Designing an antibody against a MarR family regulator

The target is a MarR family transcriptional regulator from Ligilactobacillus: METKLKRYTADRIAFNHVYDQLIAQNRLTSSLLYVFIVFETHDFKLPLTCLIKETGLPKQTVTSIVNKLSREEKIVTLPDPTDKRSKILYLNEVGQEQTRAVLTELRTKELKAA

The starting antibody Fv, numbered sequentially along each chain, is: VH: EVQLVQSGAEVKKPGASVKVSCKASGYTFTDYDIYWVRQAPGQGLEWIGEIIILNGKTNFNEKFKSRATLTVDTSTSTAYLELSSLRSEDTAVYYCARGRLGGYWGQGTLVTVSS VL: DIQMTQSPSSLSASVGDRVTITCKASQNINTNLAWFQQKPGKAPKGLIRSGSTLHSGVPSRFSGSGSGTDFTLTISSLQPEDFATYYCQQYKSYPLTFGQGTKVEIK

Every structure and binding outcome here comes from prediction, and none has been measured.

The first candidate carries heavy L54A, and as a result predicted affinity is lost. L54, in CDR-H2, rests against V76, L78 and Y90 on the target's strands. Alanine is probably too short to cover this hydrophobic patch, and the complex can no longer be modelled with confidence.

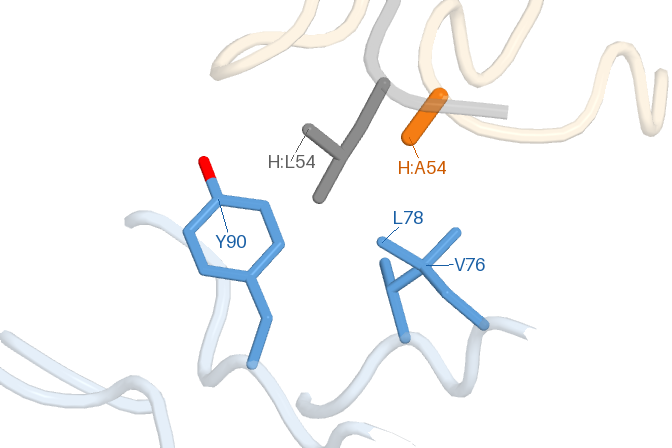
Heavy L54A beside target V76, L78 and Y90, with the old side chain gray, the new one orange and target residues blue. Throughout, dashed lines are the polar contacts of just the one model drawn; the discussion ignores those that don't recur across predictions.

Heavy N55D is likely to be very detrimental to binding relative to the starting design. N55 only grazes target V76, T77 and L78, yet with aspartate no reliable pose emerges. The shape hardly changes, so the likely cost is a negative charge placed by a nonpolar patch on an acidic face.

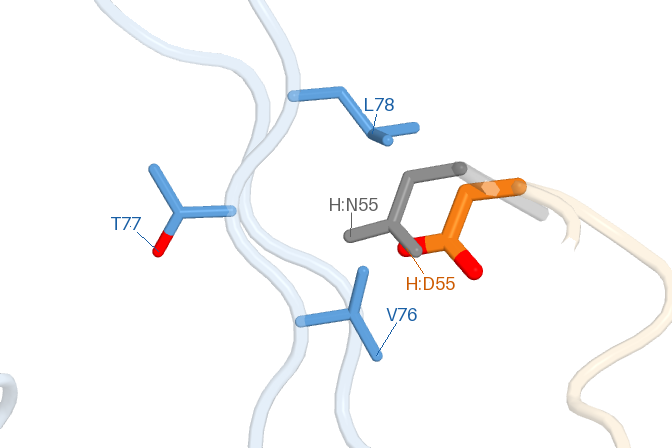
Heavy N55D beside target V76, T77 and L78.

With heavy L101R + light S93L + light Y94S, the starting design is predicted to be outperformed. In CDR-H3, L101 lay against the target's helical E93 and E97. Arginine keeps the packing on E93 and adds salt bridges to both glutamates. In CDR-L3, S93 had no stable contact, whereas leucine packs against target E72 and E73. Light S94 replaces the tyrosine's packing on E73, a loop residue, with hydrogen bonds from its backbone and side chain.

The neighbours adjust too. Heavy R100 trades a hydrogen bond to the E73 backbone for a salt bridge with that residue. Light N32 and Y91 gain hydrogen bonds to E97, while light R49 stops packing on it but keeps its salt bridge. Better pairing with the glutamates plausibly explains the gain, though no single mutation can take the credit. All three carry forward as the best design so far.

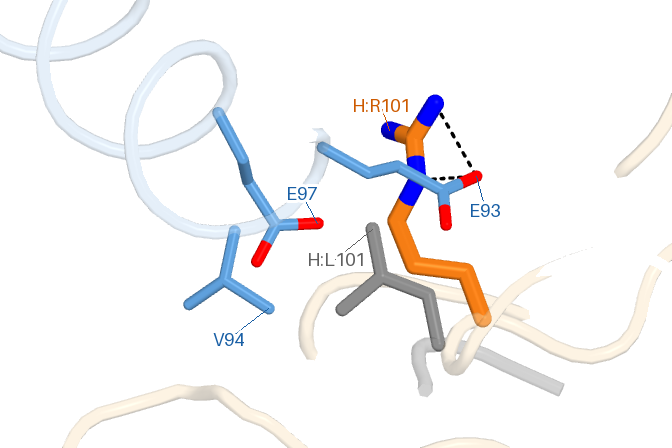
Heavy L101R beside target E93, V94 and E97.

As a result of heavy Y32K + light S94D, much predicted affinity is lost. Y32, in CDR-H1, packed against target E93, and S94 hydrogen bonded to E73. The candidate has no trustworthy pose. Aspartate may repel E73, but the lysine's effect cannot be separated from this.

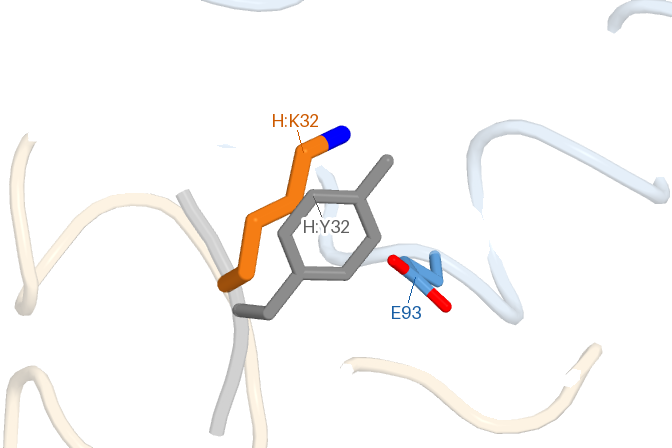
Heavy Y32K beside target E93.

Light Y91V is likely to be strongly detrimental to binding compared with the best design so far. This CDR-L3 tyrosine packs against target V94 and E97 and hydrogen bonds to E97. Valine has neither the reach nor the hydroxyl, which may be why the binder is no longer confidently placed.

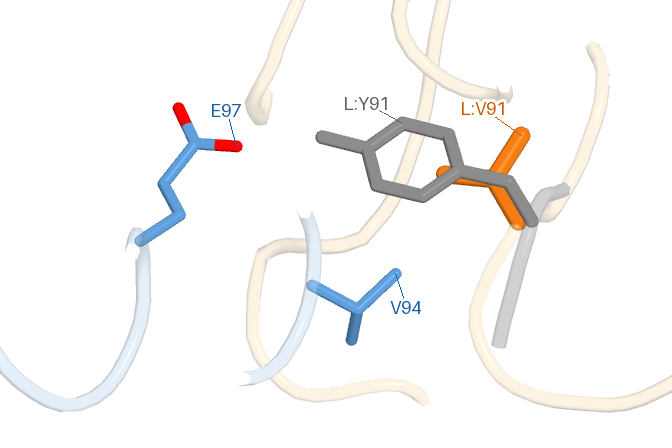
Light Y91V beside target V94 and E97.

If heavy R101G + light S50R + light Y91F goes ahead, the best design so far is expected to remain much the better binder. All three original residues contact target E97: R101 through a salt bridge, and S50 (in CDR-L2) and Y91 through hydrogen bonds and packing. No dependable pose results. Glycine removes a charge and phenylalanine a hydroxyl, while the new arginine may crowd the site. We cannot tell which matters most.

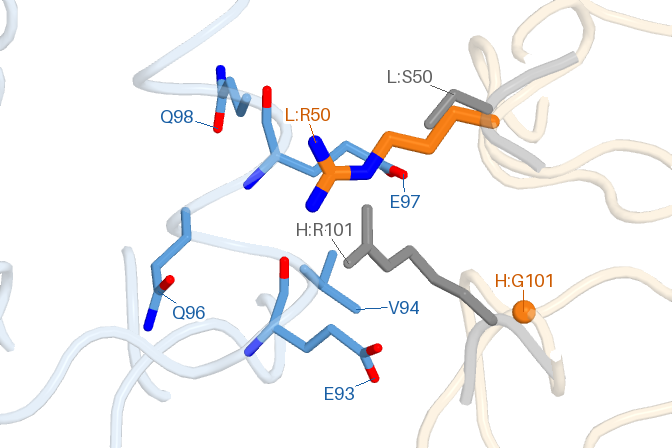
Light S50R and heavy R101G, laid onto the earlier design's pose, beside target E93, V94, Q96, E97 and Q98.

With heavy Y32L, predicted affinity is neither appreciably gained nor lost. Leucine packs against target E93 as tyrosine did, which suggests that this contact needs some nonpolar bulk but no ring or hydroxyl. The best design so far keeps Y32.

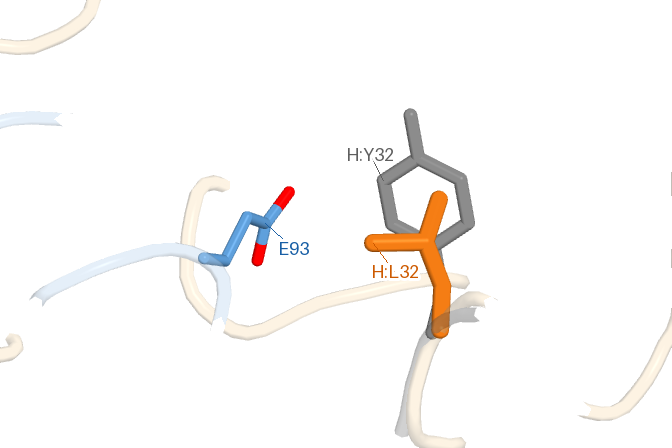
Heavy Y32L beside target E93.

Light S94R is likely to be highly detrimental to binding. A positive charge beside target E73 looks attractive, but the serine's hydrogen bonds give way to an unresolved pose. Arginine may not suit the close approach that serine makes. Size alone is an incomplete explanation, since the starting design accommodated tyrosine here.

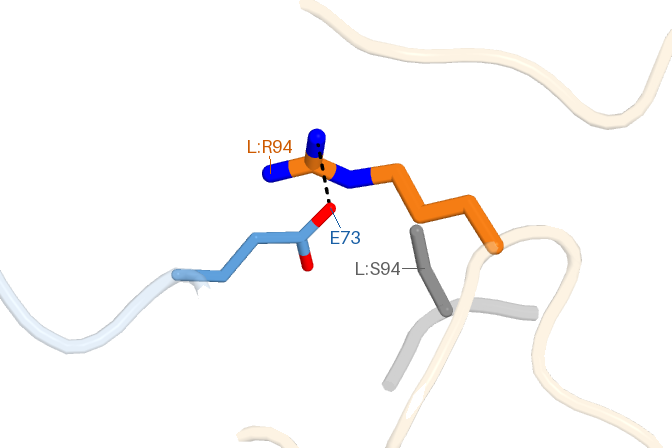
Light S94R beside target E73.

If heavy D33S goes ahead, the best design so far is predicted to be outperformed. Neither residue at this CDR-H1 position touches the target consistently, and the only contact change is the loss of light N32's hydrogen bond to E97. The contacts therefore do not explain the gain, although removing a negative charge may ease the approach to an acidic surface. D33S carries forward.

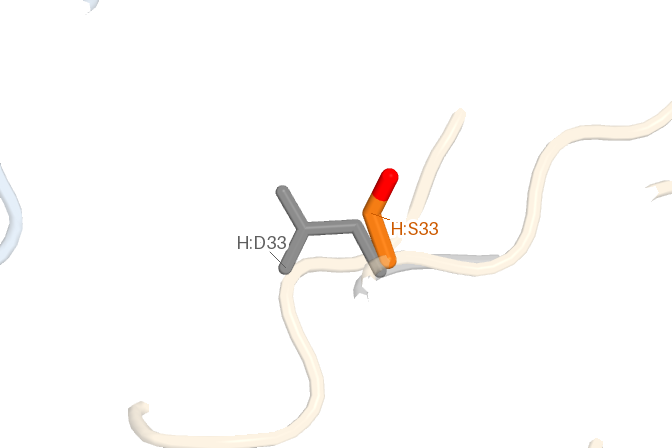
Heavy D33S, with no target residue close enough to be drawn.

As a result of heavy D31F + heavy R101Y + light S94N, predicted affinity falls. D31, in CDR-H1, had no lasting contact, and phenylalanine only brushes target E93. Y101 packs against E93 and V94 but cannot make the arginine's salt bridges. N94 scarcely reaches E73, where serine made hydrogen bonds.

Around target E73, heavy K57 gains a salt bridge and heavy N59 a hydrogen bond, but heavy R100 loses its salt bridge and heavy E50 brings a like charge close. Light Y91 also lets go of E97. The new contacts apparently fail to repay the lost ones.

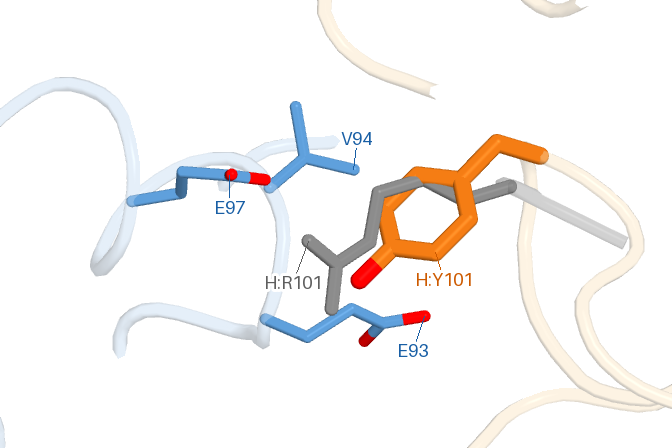
Heavy R101Y, with the old binder laid onto the new pose, beside target E93, V94 and E97.

Light S94V is likely to be severely detrimental to binding relative to the best design so far. Valine is fairly small, but it is branched and has no hydroxyl to offer target E73, and the modelled pose becomes unreliable. Taken with the arginine result, this suggests that the position favors serine's combination of compactness and hydrogen bonding.

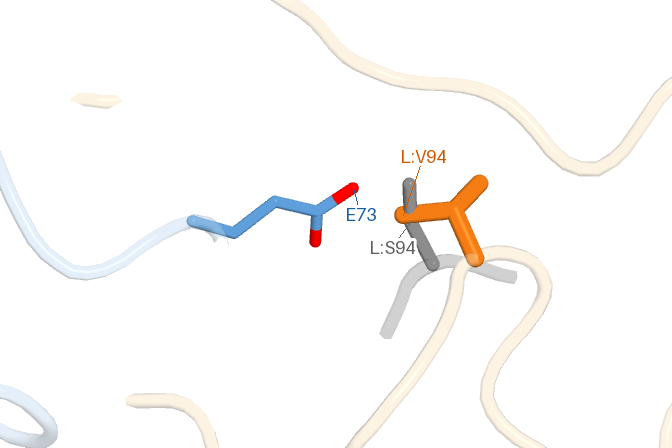
Light S94V, laid onto the earlier design's pose, beside target E73.

With light L93P, the best design so far is expected to stay the far better binder. Leucine packed against target E72 and E73, and proline leaves no convincing pose. Besides having less reach, proline restricts the backbone, which could disturb the neighbouring S94 and its bonds to E73.

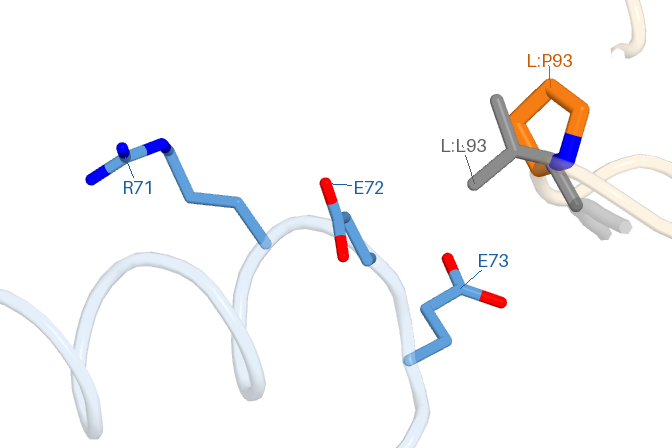
Light L93P beside target R71, E72 and E73.

As a result of heavy D31L + light R49I, predicted affinity drops sharply. D31 had no regular contact, whereas R49, a framework residue, formed a salt bridge with target E97. The candidate cannot be placed with confidence. Losing that charge pair is the more obvious suspect, but neither mutation is tested alone.

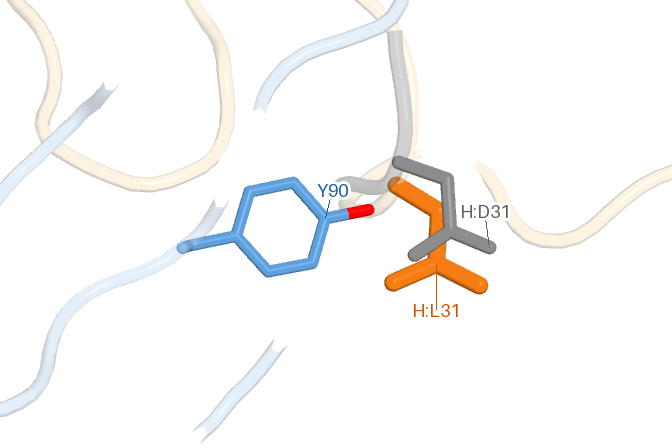
Heavy D31L, laid onto the earlier design's pose, beside target Y90.

Heavy D31Y + heavy R101G is likely to be very detrimental to binding. Y31 gains a backbone hydrogen bond to target Y90, where aspartate had no contact. Glycine, however, gives up the arginine's packing on E93 and its salt bridges to E93 and E97, and heavy E50 comes close to the like-charged E73. Every candidate that replaces R101 has fared worse, which points to its importance, although each also carries other mutations.

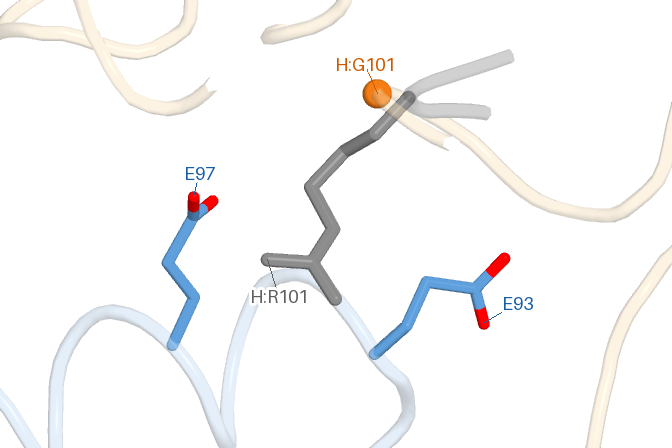
Heavy R101G beside target E93 and E97.

If heavy D31E + light H55Y goes ahead, the best design so far is expected to be outperformed. Neither heavy position 31 nor light position 55, in CDR-L2, holds a contact with the target before or after. The only new feature is heavy E50 lying near target E73, which should if anything be unfavorable. The contacts leave this gain unexplained, and both mutations carry forward.

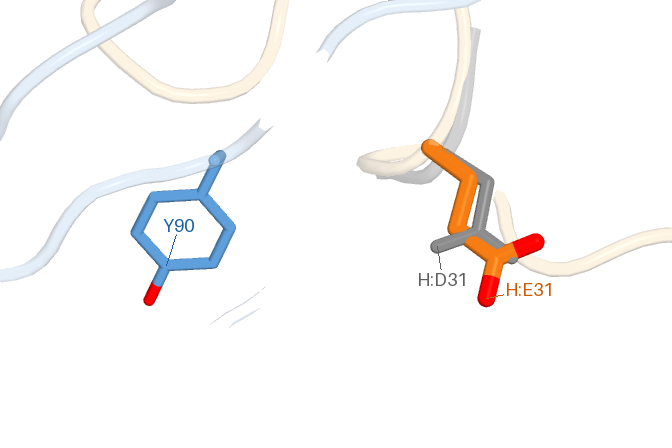
Heavy D31E beside target Y90.

As a result of heavy Y32I + heavy N55D + light Y91P, a great deal of predicted affinity is lost. Y32 packed against target E93, N55 against V76, and Y91 against V94 and E97, with a hydrogen bond to the latter. No credible pose remains. N55D and a different replacement of Y91 were each damaging alone, so either position could account for this, and we learn little about Y32I.

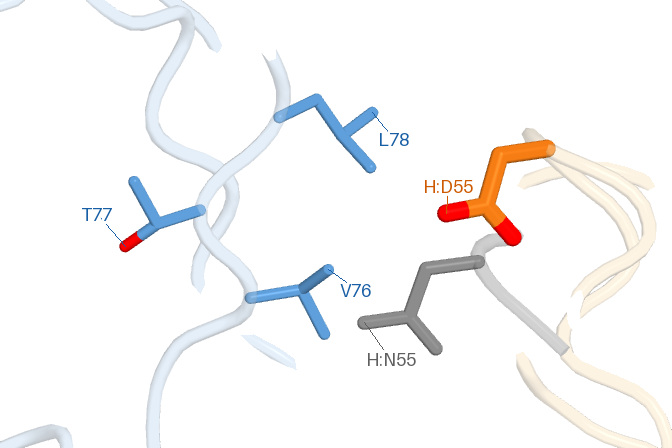
Heavy N55D beside target V76, T77 and L78.

The best design overall carries heavy D31E + D33S + L101R and light H55Y + S93L + Y94S. It is predicted to bind far better than the starting design, with moderate confidence in the modelled interface.

Its sequence is: VH: EVQLVQSGAEVKKPGASVKVSCKASGYTFTEYSIYWVRQAPGQGLEWIGEIIILNGKTNFNEKFKSRATLTVDTSTSTAYLELSSLRSEDTAVYYCARGRRGGYWGQGTLVTVSS VL: DIQMTQSPSSLSASVGDRVTITCKASQNINTNLAWFQQKPGKAPKGLIRSGSTLYSGVPSRFSGSGSGTDFTLTISSLQPEDFATYYCQQYKLSPLTFGQGTKVEIK

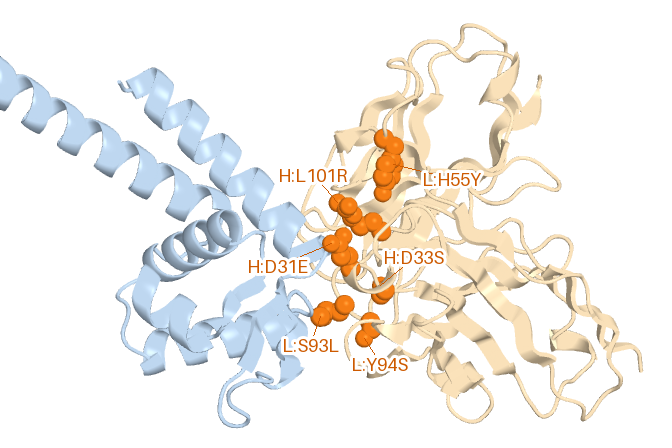
The whole final complex, with the target pale blue, the binder pale orange and side chains that differ from the start as orange spheres.

For this target, the predictions favor positive charges and hydrogen bond donors arranged around its glutamates. Heavy R101 pairs with E93 and E97, heavy R100 with E73, and light R49 with E97. Light S50 and Y91 add hydrogen bonds to E97, with the tyrosine also covering V94. At the target's E72 and E73, the preferred arrangement is leucine at light 93 for packing and serine at light 94 for hydrogen bonding.

On the target's strands, the predictions favor hydrophobic cover: heavy L54 across V76, L78 and Y90, with heavy I52 and an uncharged N55 against V76. Heavy 32 accepts tyrosine or leucine against E93. Heavy S33 and the pair heavy E31 + light Y55 are favored without direct contacts.

The predictions argue against shrinking heavy L54 or light Y91, putting aspartate at heavy 55 or proline at light 93, and replacing light S94. Less directly, they argue against removing the arginines that meet E93 and E97. Positive charge appears to help only where it fits, as arginine at light 94 is disfavored even beside a glutamate.